Student: What is the target, and where does the binder sit on it?

Tutor: It is L-threonylcarbamoyladenylate synthase from a Nanoarchaeota archaeon, possibly just one domain. The site is largely loops, flanked by strands, and is rich in lysine and arginine.

Student: The target sequence is: MTLEITLEVAMTAKKEILEKMKNGDVFIHPTDTVYGIGCDATNPSSVQRIKDIKKSRHPLSVIAPSMQWIRKNLIVNHDEFLNKFPGPYTLIMKKNDPEAMPWISKNDKIGVRMPDHLITDLIKEFGKPFITTSLNISGKPVIKNLKDLTKNMVDCVDVIINAGILKGRPSTVYDLSGPKIVKIR

The starting antibody Fv is: VH: EVQLVESGGGLVQPGRSLRLSCTTSGFTFSYYEMSWFRQAPGKGLEWVGFIRDEIDGGTAEYAAFVKGRFTISRDDSRSIAYLQMTSLKPEDTAVYYCSRVDDFYMYVDYWGQGTLVTVSS VL: DILMTQTPLSLSVTPGQPASISCKSSQSLEPYNDNSYLYWYLQKPGQSPQLLIYEVTIRASGVPERFSGSGSGTDFTLKIRRVEAEDVGVYYCMQDLYNKITFGQGTKVEIK

A model of the two together, with the target as the first chain:
């Protein structure tokens, strides 16, 4: 049975939300751009659930729990770009260990976010990376108002954190994995 | 250096079967999705299907025209991808290419030289 | 399946002049996410195809700056600023939105 709560209630009930994250629950959650679908990025079964919902083999991104996590797990070629975090940016970076997290990314690259949003504070307390990908049905625009969710979409997730209508633009994407910075979009 | 070498093409009668092999070297084969494309003489490129790497479940997807007649498989221990074709028709006459797919941007980064399959009486 | 329609199907160009190829999809290829689903390939005479553009606009390694990709939604364009003799071949747009890859019909580019 899917738990639907407001962002305000989620921030008041942090302990319960963090336990659900630790259990591998799949979340619909707000960001500083659009709603995302996410879970504990270290739980391969939960990540697979998200892949099945999206029905796309294109890679997923993560919300980093901290700058310390980024510097420990990723190669920081363009340190000045980390000043964009927190914010509406996705930074593509190389993993320190190219074989790490193969259920998220099979090669040496991974997309990383730290939204300028309360969700980032929750993920900081969670202490592990958290999958995030846009909330959309195959071939349809991103859902901006959660009342537009179908029953099937609601039944596919465990927790919905409702922050109203999100009218943000998608994140700006930079590929920082090589010696040259490439703006993707 | 990355190499993809297709083999097993040739002349075959309609209704018969043929197995194409894609022997690979120079990369860790098990990490990569592999794709098959074809090109009939004087015609454009056409996707046949792909097979996911093992981490993504090793499952295959097919173009609508080949589903049910063709099977894509992989042998990660030998670094070989296969295209098993059955119930061949004259319209299956084409050069068949195997390809490696980049895991992040999903573009094809390497193509084999192709192997010709001719389906004729 | 997503239908990809290229125009023109054939293009004859004087060296040094520009060329432009249009690709239209039967549905939007621009989902609201971190990835784009439109690619351009070139097949030179007697060769296997090679990647030119991925993510609608990003040139693959080694592709000259005279090539540029643009577009959004259902409408995409490949431009060659100044065509050179080595640019002859057949150009294909390709989409990969839902694990079902489709190509445009191809545009044959020839030198006058």
């Amino acid at each position: 049975m899917t738990l639907e709560i407001t962002l305000e209630v989620a921030m008041t009930a942090k302990k319960e939300i963090l336990e659900k994250m630790k259990n591998g629950d799949v979340f619909i959650h707000p960001t500083d751009t659009v709603y995302g679908i996410g879970c504990d990025a270290t739980n391969p079964s939960s990540v697979q659930r998200i892949k099945d919902i999206k029905k796309s083999r294109h890679p997923l991104s993560v919300i980093a729990p901290s700058m310390q996590w980024i510097r420990k797990n990723l190669i920081v070629n363009h340190d000045e770009f980390l000043n964009k975090f927190p914010g509406p940016y996705t930074l593509i970076m190389k993993k320190n260990d190219p074989e790490a997290m193969p259920w998220i990314s099979k090669n040496d690259k991974i997309g990383v976010r730290m939204p300028d949003h309360l969700i980032t504070d929750l993920i900081k307390e969670f202490g592990k990376p958290f999958i995030t990908t846009s909330l959309n049905i195959s071939g349809k625009p991103v859902i901006k108002n959660l009342k537009d969710l179908t029953k099937n979409m609601v039944d596919c997730v465990d927790v919905i954190i409702n922050a109203g209508i999100l009218k943000g633009r998608p994140s700006t994407v930079y590929d920082l994995s090589g010696p040259k910075i490439v703006k993707i979009r | 250096e990355v190499q993809l070498v297709e083999s097993g093409g040739g002349l075959v009668q309609p209704g018969r079967s043929l197995r194409l092999s894609c022997t690979t070297s120079g990369f860790t084969f098990s990490y990569y999705e592999m794709s098959w494309f074809r090109q009939a003489p004087g015609k454009g490129l056409e996707w046949v299907g792909f097979i996911r790497d093992e981490i993504d479940g090793g499952t295959a997807e097919y173009a609508a025209f080949v589903k049910g007649r063709f099977t894509i498989s992989r042998d990660d221990s030998r670094s070989i991808a296969y295209l098993q074709m059955t119930s061949l028709k004259p319209e299956d006459t084409a050069v068949y290419y195997c390809s490696r797919v980049d895991d992040f941007y999903m573009y094809v980064d390497y193509w084999g030289q192709g192997t010709l399959v001719t389906v004729s009486s | 399946d997503i239908l990809m329609t290229q125009t023109p199907l054939s293009l004859s160009v004087t060296p040094g002049q520009p060329a432009s190829i249009s690709c239209k999809s039967s549905q939007s290829l621009e989902p609201y996410n971190d990835n784009s689903y439109l690619y351009w390939y070139l097949q030179k005479p007697g060769q296997s195809p090679q990647l030119l553009i991925y993510e609608v606009t990003i040139r693959a390694s080694g592709v000259p700056e005279r090539f540029s990709g643009s577009g959004s939604g259902t409408d995409f364009t490949l431009k060659i600023r100044r065509v050179e003799a080595e640019d002859v071949g057949v150009y294909y747009c390709m989409q990969d939105l839902y694990n079902k890859i489709t190509f445009g019909q191809g545009t044959k580019v020839e030198i006058k």

How should I read the positions and results?

Tutor: Numbering is sequential along each chain, not an antibody scheme. All structures and binding changes here are computed predictions rather than observations. Each design is compared with the best so far, the incumbent.

Student: What does light-chain N35H do, in CDR-L1?

Tutor: It is predicted to bind better and becomes the incumbent. The asparagine only grazes target His58, Pro59 and Arg185, and the histidine is similarly loose against Ile92 and Arg185. Nearby, light-chain Asp34 gains hydrogen bonds to target Thr90 and Ser171, although light-chain Glu55 loses its salt bridge to Arg185. Any benefit may be indirect, through how the loop settles.

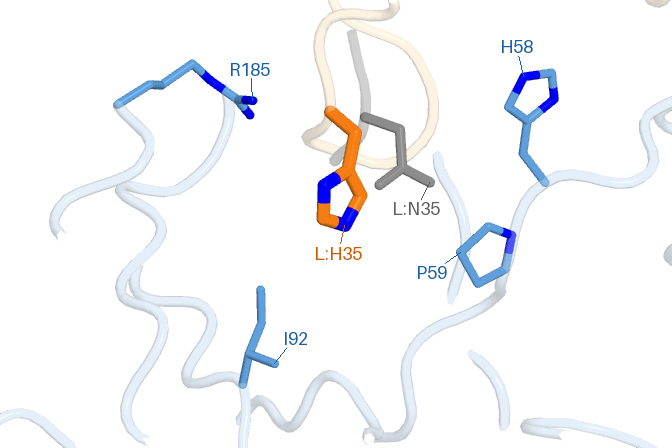
Light-chain N35H near target His58, Pro59, Ile92 and Arg185, with the old side chain gray, the new one orange and target residues blue. The close-ups each come from a single predicted structure, whose polar contacts are dashed; the discussion ignores those that don't recur across predictions.

Student: And heavy-chain Y105A, in CDR-H3?

Tutor: The modelled interface deteriorates sharply. The tyrosine lies against target Ile92 and Ile184 and hydrogen-bonds to Asp175, suiting a hydrophobic patch with a polar edge. Alanine can supply neither the ring nor the hydroxyl, and the antibody can no longer be placed reliably on the target.

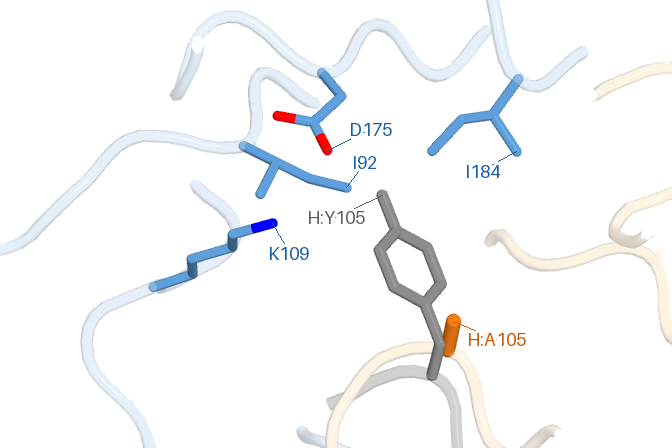
Heavy-chain Y105A with target Ile92, Lys109, Asp175 and Ile184.

Student: What about light-chain N99Y, in CDR-L3?

Tutor: Predicted binding is reduced. The asparagine hydrogen-bonds to target Arg57 and the backbone of Lys55, whereas tyrosine only brushes them. Its hydroxyl probably sits too far out to replace the short amide.

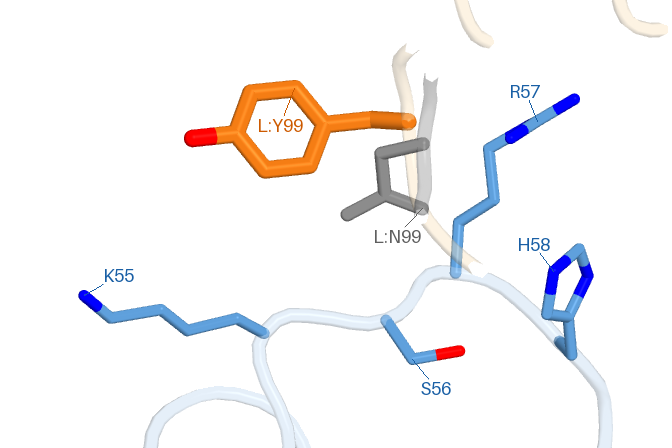
Light-chain N99Y beside target Lys55, Ser56, Arg57 and His58.

Student: How does heavy-chain E33W fare, in CDR-H1?

Tutor: It is predicted to bind far worse. The glutamate rests against target Arg57 and forms a salt bridge with it. Tryptophan removes the charge and adds bulk, either of which could be responsible. The resulting complex is too uncertain to read contacts from.

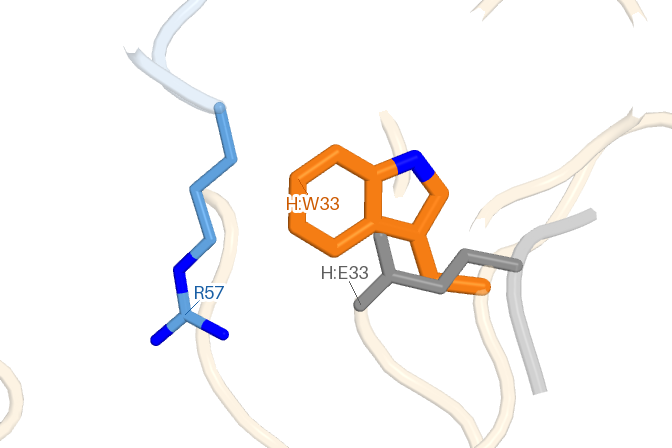
Heavy-chain E33W with target Arg57.

Student: What happens with light-chain Y37R, in CDR-L1?

Tutor: The modelled interface deteriorates. Arginine keeps the tyrosine's contact with target His58 and even adds a hydrogen bond. However, light-chain Asp96 loses its backbone hydrogen bond to His58, and heavy-chain Met106 loses contact with target Pro59. A flexible cation may support this basic loop less well than an aromatic ring.

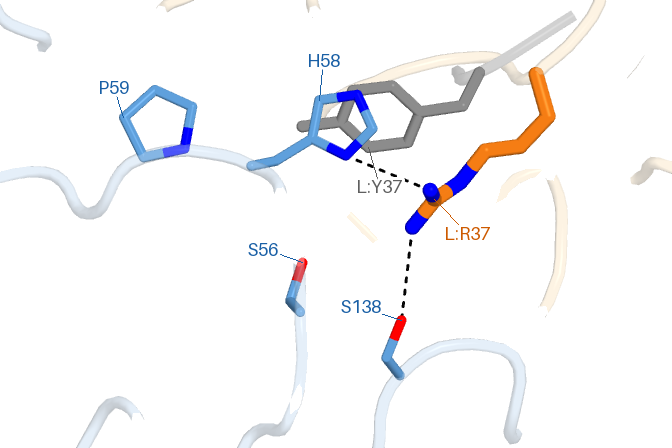
Light-chain Y37R among target Ser56, His58, Pro59 and Ser138.

Student: And light-chain Y32D, in the same loop?

Tutor: Predicted binding is improved, so this mutation joins N35H in the incumbent. The tyrosine touches target Lys54, Ser56, His58 and Asn136 and hydrogen-bonds to the Lys54 backbone; aspartate keeps only Asn136. Yet light-chain Pro31 now meets target Gly139 and makes a backbone hydrogen bond with Val142, while light-chain Asn33 reaches target Val34. Light-chain Asp34 gives up its bonds to Thr90 and Ser171. Removing the ring plausibly lets the loop reseat, and negative charge may suit the basic surroundings.

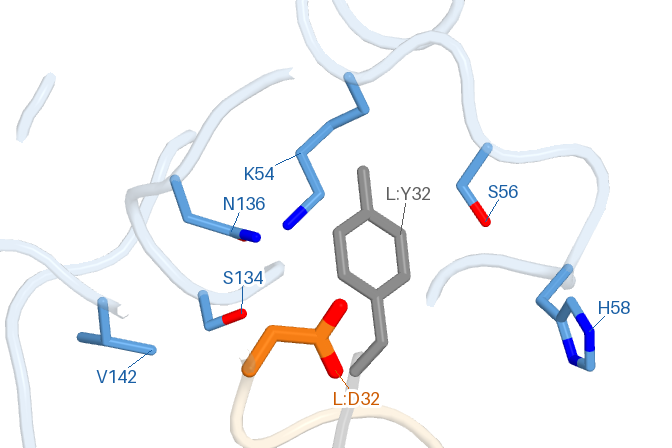
Light-chain Y32D with target Lys54, Ser56, His58, Ser134, Asn136 and Val142.

Student: What does heavy-chain F50Y change, in CDR-H2?

Tutor: Predicted binding is essentially unchanged, and the incumbent stays. Both rings lie against target Arg57, and the added hydroxyl finds no evident partner. Heavy-chain Arg52 also moves close to Arg57 and Lys106, bringing like charges together, with no clear net effect.

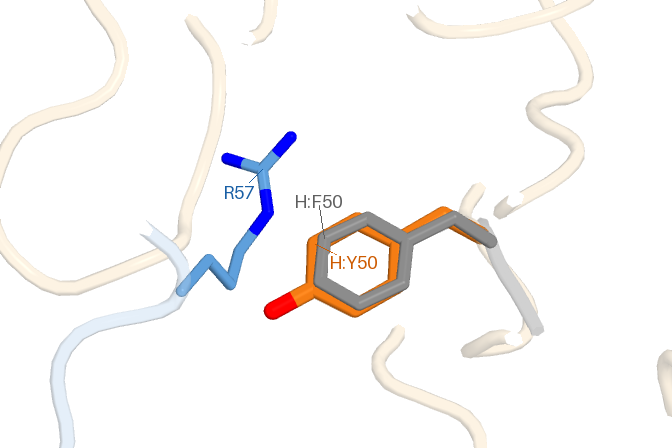
Heavy-chain F50Y against target Arg57.

Student: What about heavy-chain Y31K together with light-chain I58V/Y98D?

Tutor: This design is predicted to bind better, and all three mutations enter the incumbent. In CDR-H1, lysine replaces a glancing tyrosine contact with a salt bridge to target Glu99. In CDR-L2, valine keeps target Ile184 but loses Val182. In CDR-L3, aspartate gives up the tyrosine's packing against target Ser138 and Gly139 and its hydrogen bond to the Ser138 backbone. The salt bridge is a tempting explanation, but no mutation is isolated, so none can take the credit.

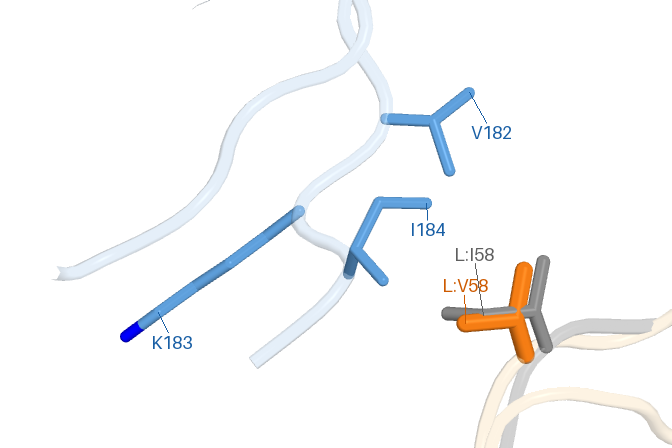
Light-chain I58V near target Val182, Lys183 and Ile184.

Student: And heavy-chain D56R with light-chain D96L/L97F?

Tutor: Predicted binding is greatly reduced. Heavy-chain Asp56 forms salt bridges with target Lys51 and Lys106; arginine reaches the Arg57 backbone but puts positive charge beside Lys106. Leucine at light-chain 96 forfeits a salt bridge to Arg57 and a hydrogen bond to target His58. Phenylalanine at 97 touches target Gly139, just as leucine does. Losing the acids is the likeliest cause, though their shares cannot be separated.

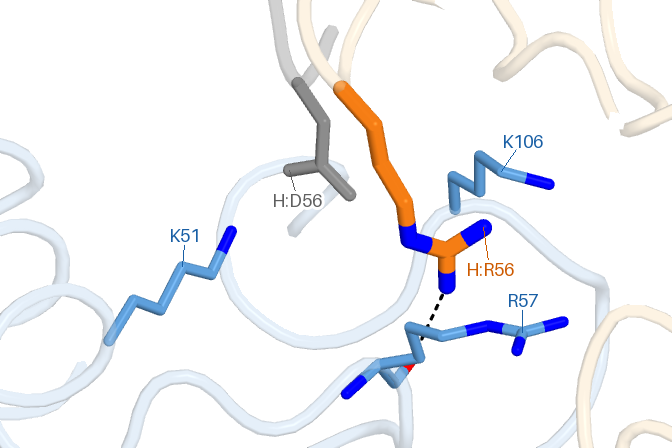
Heavy-chain D56R with target Lys51, Arg57 and Lys106.

Student: How does light-chain P31R/V58I/N99H do?

Tutor: The modelled interface deteriorates markedly. Arginine at 31 hydrogen-bonds to the target Gly139 backbone but loses proline's backbone bond with Val142, and light-chain Asn33 comes away from target Val34 and Pro170. Isoleucine at 58 regains target Val182, while histidine at 99 keeps the Lys55 backbone bond and adds contacts with Ser56 and Arg57. Those look harmless, so I suspect proline helps shape CDR-L1, but the combination cannot establish that.

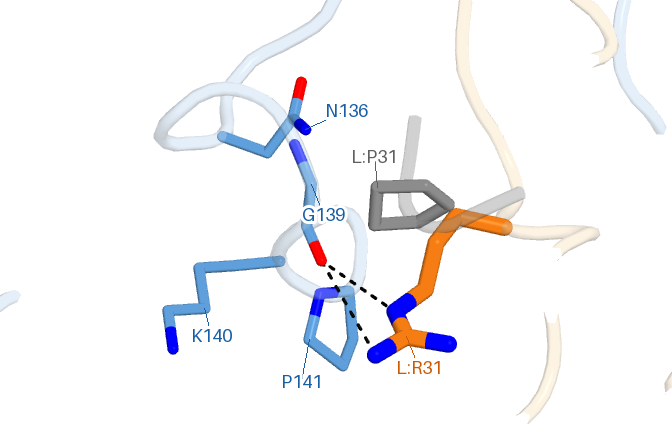
Light-chain P31R beside target Asn136, Gly139, Lys140 and Pro141.

Student: What about heavy-chain I55L/D103G with light-chain D32S?

Tutor: It is predicted to bind worse. Leucine preserves isoleucine's contact with target Pro102. Glycine loses the aspartate's packing and hydrogen bond with target Asn107, and may loosen CDR-H3. Serine at light-chain 32 is as peripheral as aspartate, but neighbouring Asn33 loses target Val34 and its backbone bond to Ser134. Either acid's removal could contribute.

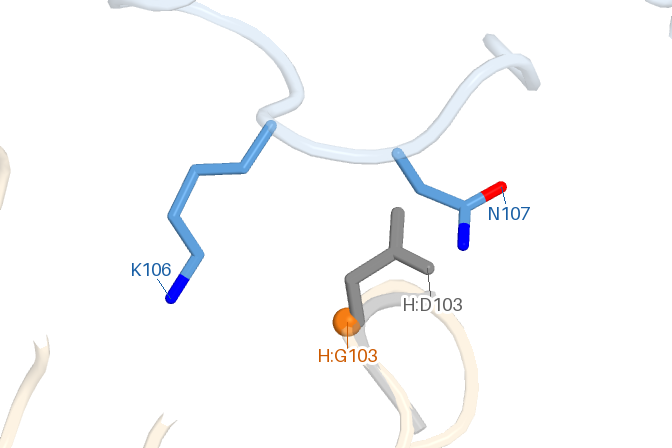
Heavy-chain D103G near target Lys106 and Asn107.

Student: And light-chain Y54L, in the framework?

Tutor: Predicted binding is much reduced. The tyrosine only skims target Ile184, and leucine has no lasting contact, which hardly explains so large a drop. Contacts also vanish elsewhere, including heavy-chain Ile55 with target Pro102 and light-chain Pro31 with Lys140, so the ring may brace the binding loops.

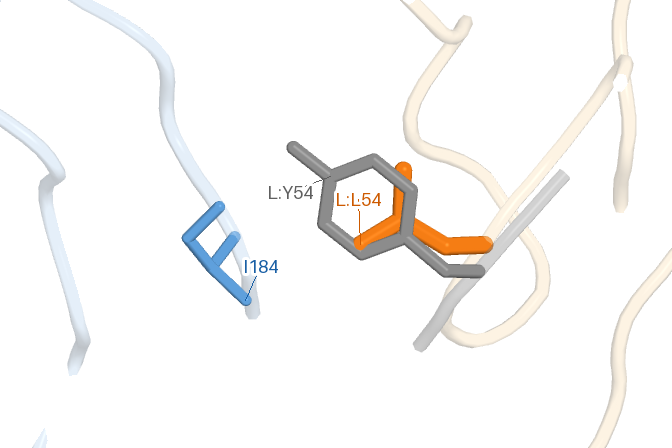
Light-chain Y54L with target Ile184.

Student: What does light-chain Y39L do, in CDR-L1?

Tutor: That design is predicted to bind far worse. The tyrosine hydrogen-bonds to target His58, while leucine is shorter, has no hydroxyl and makes no stable target contact. Light-chain Pro31 and Asn33 lose contacts too, suggesting that the tyrosine also helps position the loop.

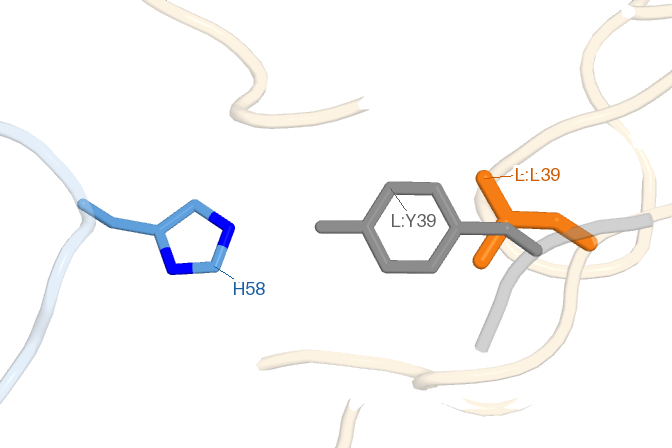
Light-chain Y39L with target His58.

Student: How about heavy-chain Y32V with light-chain S36T/V58I?

Tutor: The modelled interface deteriorates. Valine loses the tyrosine's packing and hydrogen bond with target Asn107. Threonine, like serine, only grazes target Arg185, and isoleucine again adds Val182. Meanwhile, light-chain Asp34 loses packing with target Thr133 and Ser134, and light-chain His35 loses its bond to the Pro59 backbone. Either the missing tyrosine or a disturbed CDR-L1 could account for it.

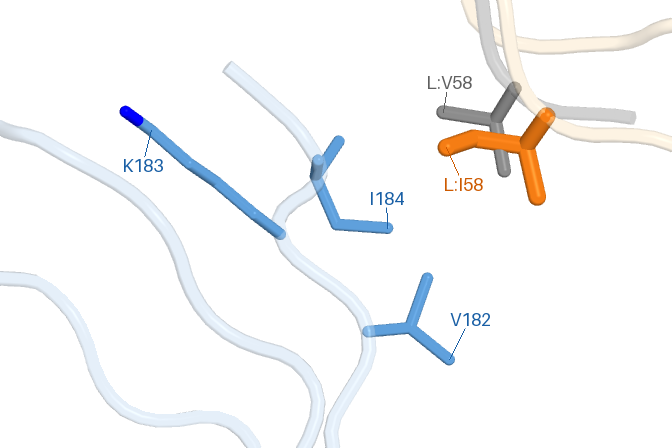
Light-chain V58I beside target Val182, Lys183 and Ile184.

Student: And light-chain H35D?

Tutor: Predicted binding is about the same, so histidine stays. In the incumbent it lies against target His58 and hydrogen-bonds to the Pro59 backbone. Aspartate keeps the His58 contact and hydrogen-bonds to that residue instead. One polar contact seems to substitute for another, so a ring is apparently not essential here.

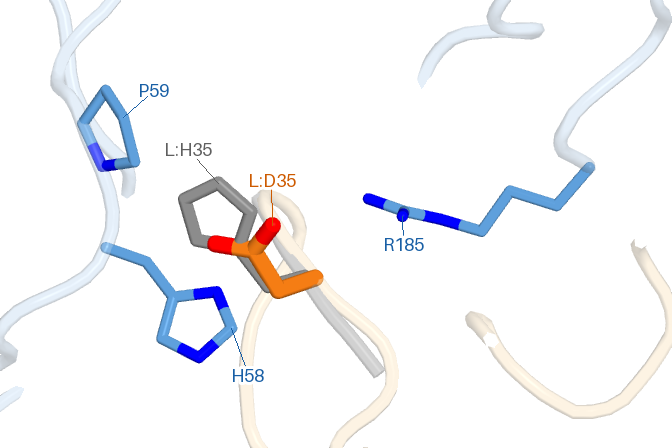
Light-chain H35D near target His58, Pro59 and Arg185.

Student: Which design is best overall?

Tutor: The one carrying heavy-chain Y31K and light-chain Y32D/N35H/I58V/Y98D. It is predicted to bind far better than the start, with a confidently modelled interface.

Its sequence is: VH: EVQLVESGGGLVQPGRSLRLSCTTSGFTFSKYEMSWFRQAPGKGLEWVGFIRDEIDGGTAEYAAFVKGRFTISRDDSRSIAYLQMTSLKPEDTAVYYCSRVDDFYMYVDYWGQGTLVTVSS VL: DILMTQTPLSLSVTPGQPASISCKSSQSLEPDNDHSYLYWYLQKPGQSPQLLIYEVTVRASGVPERFSGSGSGTDFTLKIRRVEAEDVGVYYCMQDLDNKITFGQGTKVEIK

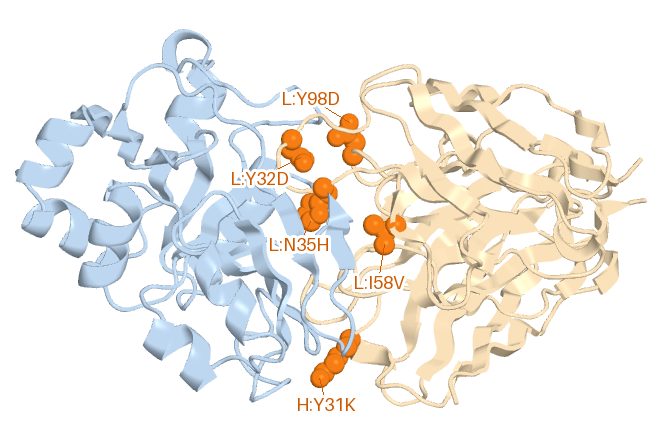
The final complex, with the target pale blue, the binder pale orange and side chains that differ from the start as orange spheres.

Student: So what does this target want from a binder?

Tutor: The predictions favor acids facing its basic loops: heavy-chain Glu33 and probably light-chain Asp96 at target Arg57, and probably heavy-chain Asp56 at Lys51 and Lys106. They favor tyrosine at heavy-chain 105, across target Ile92, Ile184 and Asp175, at light-chain 37 and 39 around target His58, and at light-chain 54 in the framework.

Light-chain 32 does better with aspartate than tyrosine, and light-chain 99 with asparagine than tyrosine. Light-chain 35 accepts histidine or aspartate, and heavy-chain 50 phenylalanine or tyrosine. Light-chain Pro31 and heavy-chain Lys31, Tyr32 and Asp103 look worth keeping, though the evidence comes only from combined mutations.

The predictions argue against trading those acids for bulky or positive residues, putting arginine at light-chain 37, and trimming the supporting tyrosines, even one that scarcely meets the target.